# Designing a minibinder against a Paenibacillus universal stress protein

A β-strand that can take a partner poses a double chemical problem: a binder must meet its backbone hydrogen-bonding groups while fitting the side chains around them. At this site on a universal stress protein from Paenibacillus, those side chains are largely hydrophobic, with positive charges at the margins.

Target sequence: MAISHVLVPYDGSMHSQKALERGAALAQSLQAELEILYVDSATVDELRQPLIMTSSELEIYFDHKEDEIRRNLREMISKIPDARTVILYGSAAKGIVEYAQQSQPDLIVMGSRGLSTMSEMVLGSVSRYVTQRAQAPVMIIK

Starting binder, 64 residues: MSDERIVTRTFEFYAKEPDGGEPDFQVFIRIEYDADEESEAGAEARARALYEQLVRAAGLEPVN

The two are predicted to dock like this:
Amino acid sequence: MAISHVLVPYDGSMHSQKALERGAALAQSLQAELEILYVDSATVDELRQPLIMTSSELEIYFDHKEDEIRRNLREMISKIPDARTVILYGSAAKGIVEYAQQSQPDLIVMGSRGLSTMSEMVLGSVSRYVTQRAQAPVMIIK
Amino acid sequence: MSDERIVTRTFEFYAKEPDGGEPDFQVFIRIEYDADEESEAGAEARARALYEQLVRAAGLEPVN
């Protein structure tokens, strides 16, 4: 098996930061492409308000939102050479699985949520959903 | 074709850094198999083979 494409879901949490750091190190050592998948669920809440927008207005809104997210991530991304960032809007769990099915990574690297609260590794709801559904191998970082 | 014979199982494995201490990595591999043609033990063997290839390619060591 050749690992040429590593996907790291990222949401800014300490667990996702650790997973990103380790996944980036793996990708660099393997000379694999690193893809950072940022899933933004907050925009769904904003659009839940009674908003009426044309399709052009909605496109502009998402372009602006994407620019904002990329600015907020710039310092983290600048420390990781050759990383590519993709932004998805909606449910993190489903979005990660659906994106991985389309993009066909060789490996998904994710953080564990609950180790600090228990003596054993405990998966968060997003990680559990992804490990049960993704066709690509999933590596969970402690 | 997705029908009632197709079974899905997710197998869980552990890995560690070479010369490292604790197994800090979990690896999950999802296998779909035709239950009329393959046992769960056969599916697990395919999952383990893939896991070992992945872990080795990643520069890690398998555990168990």

All structures and binding outcomes here are computational estimates, and none has been measured.

The binder's second strand pairs with the target's C-terminal strand, with backbone hydrogen bonds from binder Asp24, Gln26 and Phe28 to target Lys142, Ile140 and Val138, respectively. The binder's helix lies against the target's N-terminus. Each trial swaps binder residues in the working design, the best so far, and is compared with it.

## Trial 1: Isoleucine in place of Arg30 and of Leu50

With isoleucine at both positions, predicted affinity decreases. Ile30 packs against target Arg133 and Ala134 but cannot make the arginine's hydrogen bond to the backbone of target Gln132. Ile50 still touches target Met1, while binder Leu54 loses target Pro137. Either swap could be responsible, and neither is kept.

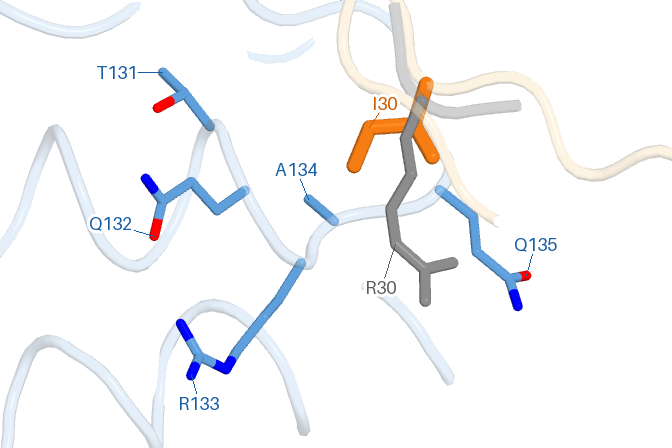
Isoleucine (orange) in place of Arg30 (gray), with target residues Thr131 to Gln135 in blue. In every panel, a dashed line is a polar contact in that particular model; some don't hold up in repeat predictions, and the text doesn't count them.

## Trial 2: Alanine in place of Val27

Alanine at 27 is expected to make a much weaker binder, and the swap is dropped. Valine rests against target Met139, in the middle of the paired strand. The variant cannot be placed reliably on the target, so its contacts are unknown, but a lone methyl group probably leaves this hydrophobic spot underfilled.

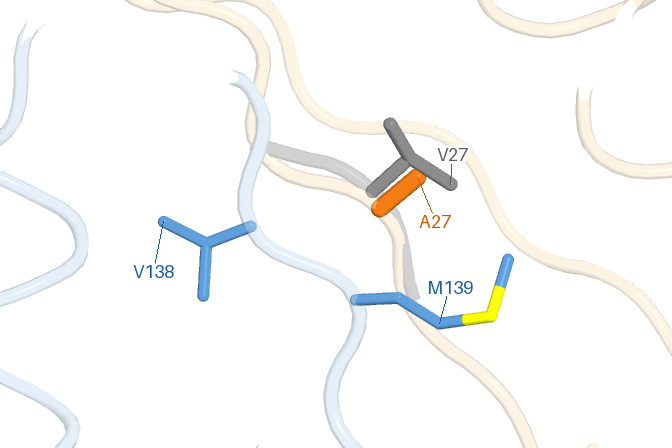
Alanine in place of Val27, with target Val138 and Met139.

## Trial 3: Tryptophan in place of Phe25, phenylalanine in place of Leu60

Together these swaps leave predicted affinity about the same. Trp25 keeps phenylalanine's contacts with target Arg22, Met139 and Ile141 and also reaches Val109. Phe60 sits on target Met139 as leucine does, and binder Ala58 gains target Leu26. The larger rings seem to fit without net benefit, so the working design stands.

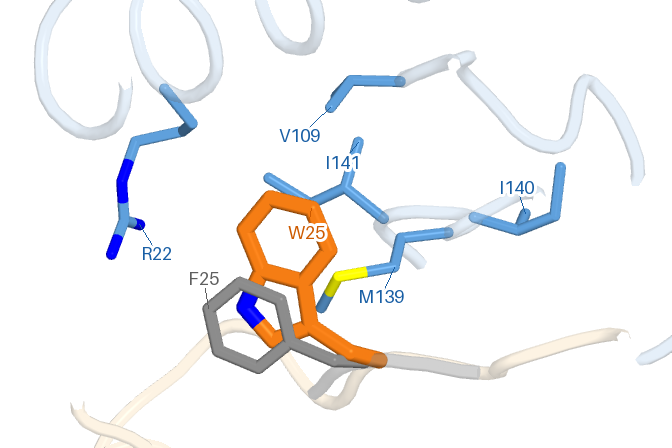
Tryptophan in place of Phe25, with target Arg22, Val109, Met139 and Ile141.

## Trial 4: Arginine in place of Asp24, tyrosine in place of Leu54

This pair is predicted to weaken binding greatly, and it is set aside. Asp24 forms a salt bridge with target Lys142, while Leu54 nestles among target Met1, Ile3, Leu107 and Pro137. No dependable complex emerges, and this trial alone cannot separate the charge reversal from the added bulk.

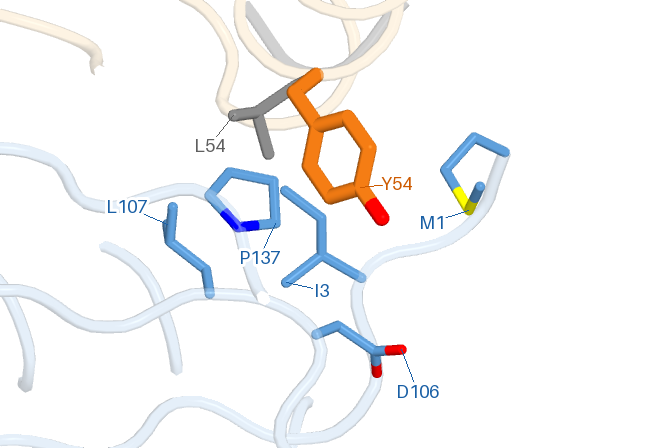
Tyrosine in place of Leu54, with target Met1, Ile3, Leu107 and Pro137.

## Trial 5: Arginine in place of Asp24

With arginine at 24 alone, predicted affinity increases, and the swap enters the working design. The salt bridge to target Lys142 goes, but the backbone hydrogen bond and packing remain, and binder Ala58 now meets target Leu26. These contacts do not readily explain the gain. The result does point to Tyr54 as the trouble in trial 4, perhaps because its ring crowds a space that suits leucine.

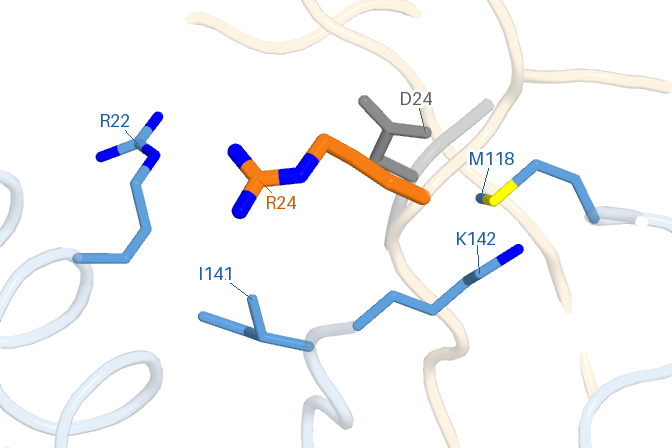
Arginine in place of Asp24, with target Arg22, Met118, Ile141 and Lys142.

## Trial 6: Leucine in place of Gln26, serine in place of Glu32

The model makes this variant less likely to bind. Leu26 retains the contact with target Met121 and the backbone bond to Ile140, and adds packing on Ile140; binder Ile29 also picks up target Pro137. Ser32 gives up only a glancing contact with target Gln135. The extra packing leaves the decline unexplained, and both swaps are discarded.

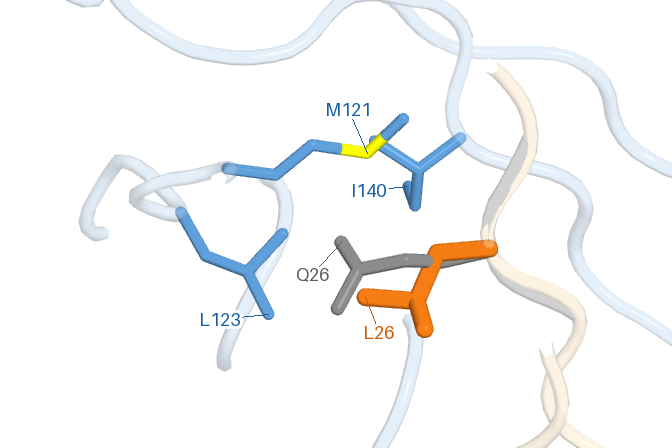
Leucine in place of Gln26, with target Met121, Leu123 and Ile140.

## Trial 7: Methionine in place of Phe25

Methionine at 25 is predicted to weaken binding, so phenylalanine stays. The new side chain reaches target Arg22 and Ile141 but misses Met139, and binder Ala58 slips off target Leu26. A slim, flexible chain probably covers this patch less well than a flat ring.

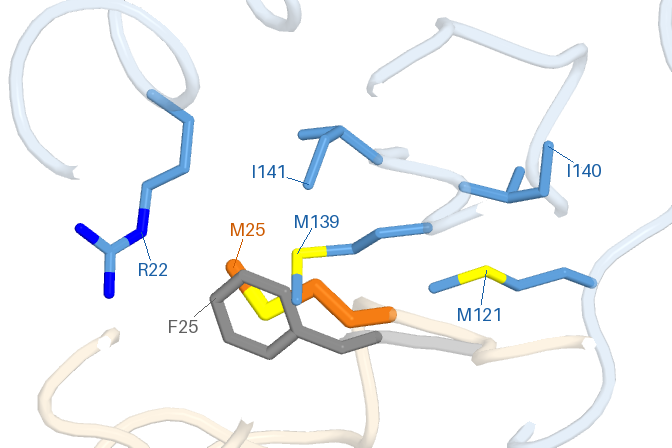
Methionine in place of Phe25, with target Arg22, Met139 and Ile141.

## Trial 8: Methionine in place of Glu17

Predicted affinity falls with methionine in this loop. Glu17 forms a salt bridge with target Arg22, which neutral methionine only brushes. Binder Gln26 gains packing on target Ile140, and binder Ala58 loses target Leu26. The missing charge pair is the likeliest cause, and glutamate is retained.

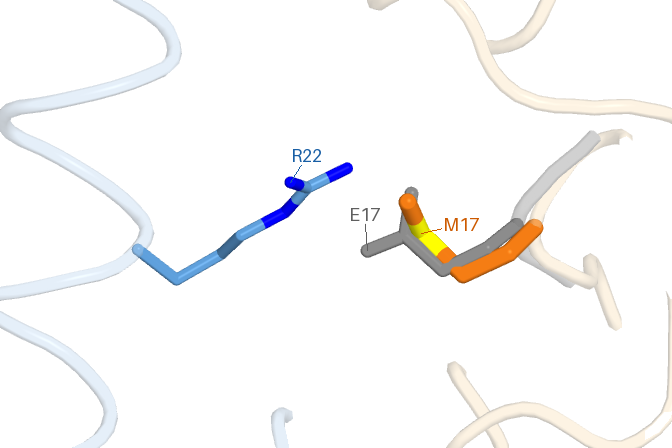
Methionine in place of Glu17, with target Arg22.

## Trial 9: Arginine in place of Leu60

Arginine at 60 gives what is expected to be a weaker binder, and it is not adopted. Leucine packs on target Met139, whereas arginine finds no lasting partner. The binder shifts: its Ala57 meets target Ser29 and Leu30, its Leu50 meets target Pro137, and its Ala58 leaves target Leu26. A charged group apparently suits the methionine surface poorly.

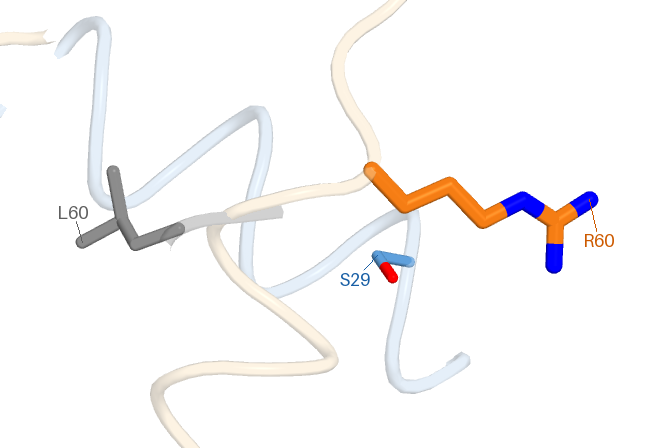
Arginine in place of Leu60, with the old binder laid onto the new pose and target Ser29 shown.

## Trial 10: Leucine in place of Phe28, lysine in place of Arg30

These two swaps sharply decrease predicted affinity, and neither goes forward. Phe28 spans target Leu123, Thr131 and Ile140; leucine keeps the backbone bond to Val138 but packs only on Thr131. Lys30 trades packing on target Arg133 for hydrogen bonds to the backbone of Gln132 and Ala134. Losing the ring's hydrophobic reach is a plausible cause, though the swaps are not tested separately.

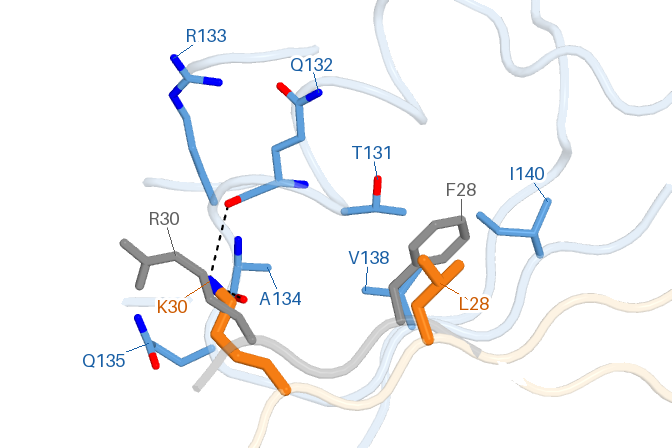
Leucine in place of Phe28 and lysine in place of Arg30, with target Thr131 to Gln135, Val138 and Ile140.

## Trial 11: Tyrosine in place of Leu60

By the model, tyrosine at 60 makes the design far less likely to bind, so leucine remains. Its packing on target Met139 gives way to a complex too uncertain to interpret. Since phenylalanine is tolerated here alongside Trp25, the hydroxyl may be the problem, adding length and polarity at a nonpolar contact.

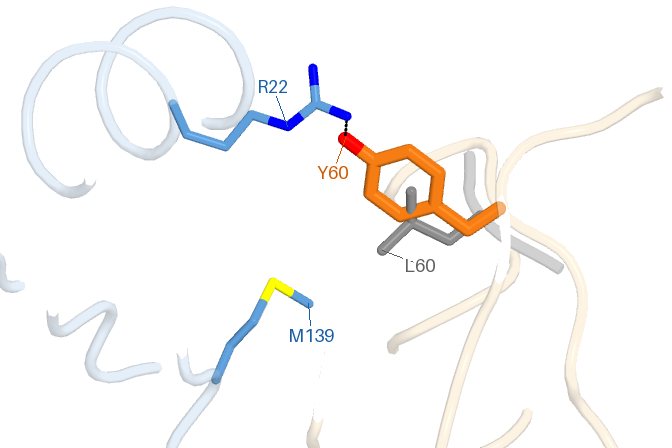
Tyrosine in place of Leu60, with target Arg22 and Met139.

## Trial 12: Alanine in place of Gln26

Alanine at 26 is predicted to strengthen binding and joins the working design. It keeps the backbone bond to target Ile140 while giving up glutamine's packing on Met121. A small side chain may let the strands settle together more easily. That would fit the decline with leucine in trial 6, although a second swap clouds that comparison.

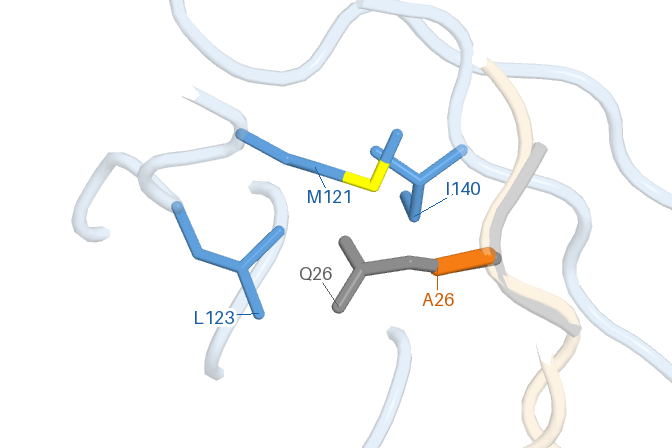
Alanine in place of Gln26, with target Met121, Leu123 and Ile140.

## Trial 13: Tyrosine in place of Phe25

With tyrosine at 25, predicted affinity decreases, and the swap is rejected. The ring still packs on target Arg22, Met139 and Ile141, and even adds a hydrogen bond to Arg22. The contacts show no obvious fault; perhaps that bond does not repay the cost of stripping water from the hydroxyl.

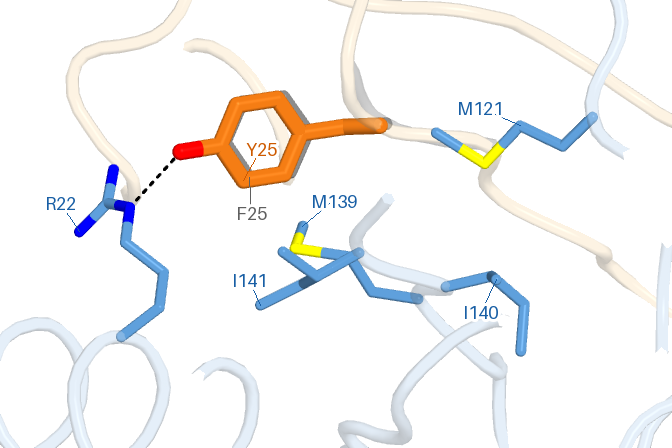
Tyrosine in place of Phe25, with target Arg22, Met139 and Ile141.

## Trial 14: Isoleucine in place of Val27, glutamine in place of Ala57

This combination is expected to be a stronger binder, and both swaps are carried forward. Ile27 offers target Met139 a slightly larger hydrophobic group. Where Ala57 only grazes target Ile3 and Leu30, glutamine packs on Ile3 and hydrogen-bonds to the backbone of Met1 and Ile3. Binder Ala26 also reaches target Met121. Both changes make chemical sense, but their shares of the gain are unknown.

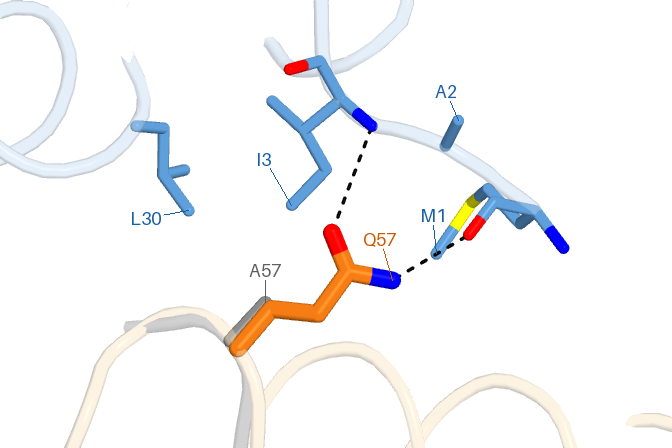
Glutamine in place of Ala57, with target Met1, Ala2, Ile3 and Leu30.

## Trial 15: Arginine in place of Glu32

Reversing the charge at 32 makes little difference to predicted affinity. Neither side chain holds a steady contact with the target, which suggests this position lies outside the effective interface. Glutamate stays.

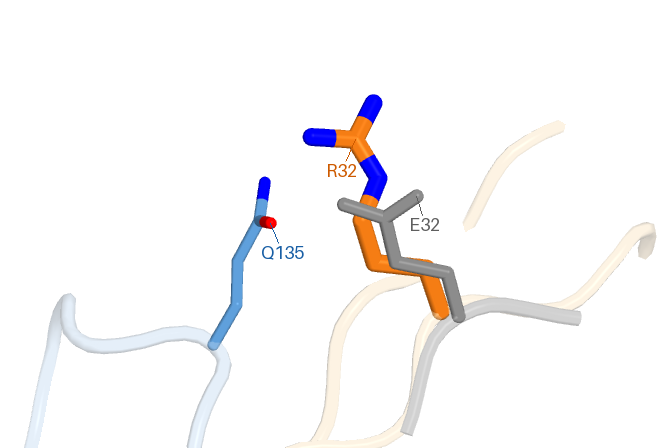
Arginine in place of Glu32, with target Gln135.

## Trial 16: Glutamate in place of Ala58

Glutamate at 58 is predicted to weaken binding severely, and alanine is kept. Alanine lightly touches target Arg22 and Leu26; glutamate packs on Leu26 and gains a salt bridge and a backbone hydrogen bond with Arg22. However, binder Phe25 loses target Met139, and binder Gln57 loses its bonds to the target's N-terminal backbone. Despite new contacts from binder Leu50 to target Met1 and binder Gln57 to target Leu30, the larger side chain seems to push the helix out of its favored position.

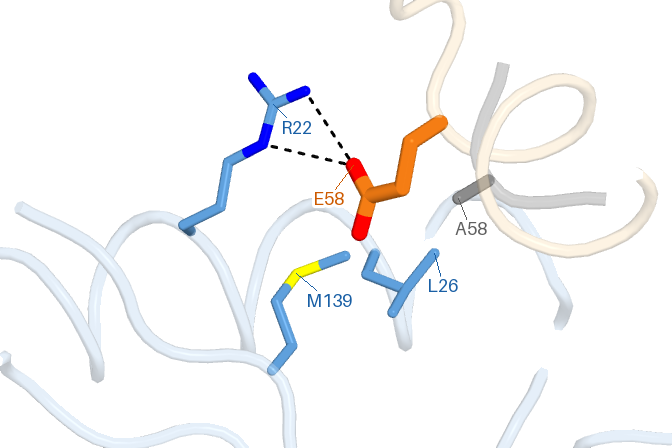
Glutamate in place of Ala58, with target Arg22, Leu26 and Met139.

## Trial 17: Tyrosine in place of Glu17, tryptophan in place of Arg24

Predicted affinity drops steeply with these two aromatics, and both are dropped. Tyr17 cannot form the salt bridge with target Arg22, and Trp24 loses the backbone bond to target Lys142, barely reaching either partner. Binder Gln57 also loses its bond to target Ile3. The charge loss echoes trial 8, and looser strand pairing may add to it.

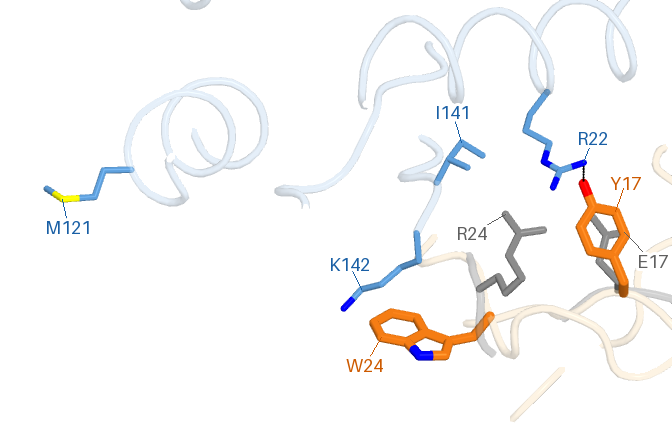
Tryptophan in place of Arg24 and tyrosine in place of Glu17, with target Arg22, Met121, Ile141 and Lys142.

## Trial 18: Alanine in place of Gln53

With alanine at 53, the design is about as likely to bind as before, by the model. Glutamine packs on target Met1 and hydrogen-bonds to its backbone, while alanine makes no steady contact. Those interactions appear to add little, perhaps because binder Gln57 already holds the chain end. The working design is unchanged.

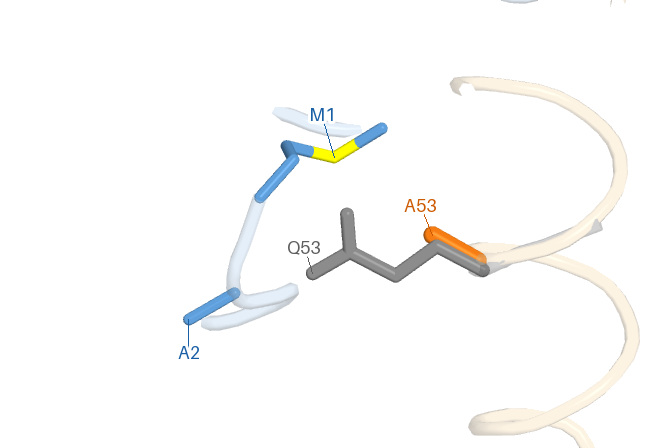
Alanine in place of Gln53, with target Met1 and Ala2.

## The resulting design

The best design is that of trial 14, carrying Arg24, Ala26, Ile27 and Gln57. It is predicted to bind far more strongly than the start, with a confidently modelled interface in which binder Glu22 now supplies a salt bridge to target Lys142.

Final sequence: MSDERIVTRTFEFYAKEPDGGEPRFAIFIRIEYDADEESEAGAEARARALYEQLVRQAGLEPVN

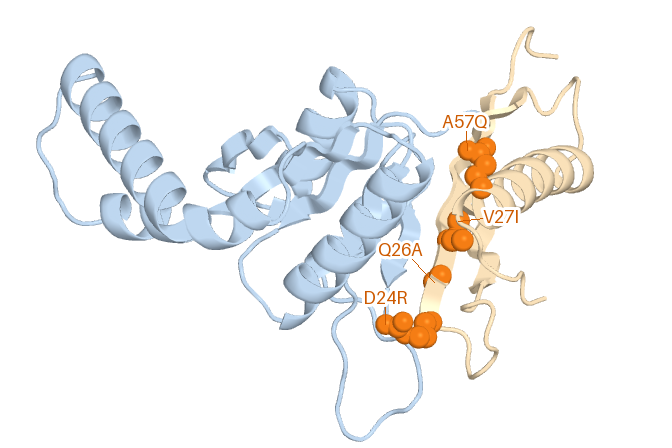
The whole final complex, with the target pale blue, the binder pale orange and the side chains that differ from the start as orange spheres.

## What this target wants from a binder

The predictions favor a strand paired through binder positions 24, 26 and 28 with target Lys142, Ile140 and Val138. Arginine is preferred to aspartate at 24, and small alanine to glutamine at 26. Phenylalanine suits 25 and probably 28, where each ring spans several target side chains. Target Met139 calls for nonpolar partners: valine or isoleucine at 27 and leucine at 60.

Around that core, the predictions favor glutamate at 17 opposite target Arg22, leucine at 54 and alanine at 58. Glutamine at 57 reaches the target's N-terminal backbone, though its benefit is seen only together with Ile27. Arginine at 30 is replaced only in unfavorable pairs, so its own role is uncertain, while 32 and 53 appear permissive.

The model argues against shrinking 27, methionine at 25, a charge at 58 or 60, and tyrosine at 25, 60 and probably 54. An added hydrogen bond or salt bridge is no guarantee of higher predicted affinity, especially when existing packing is lost to make room for it.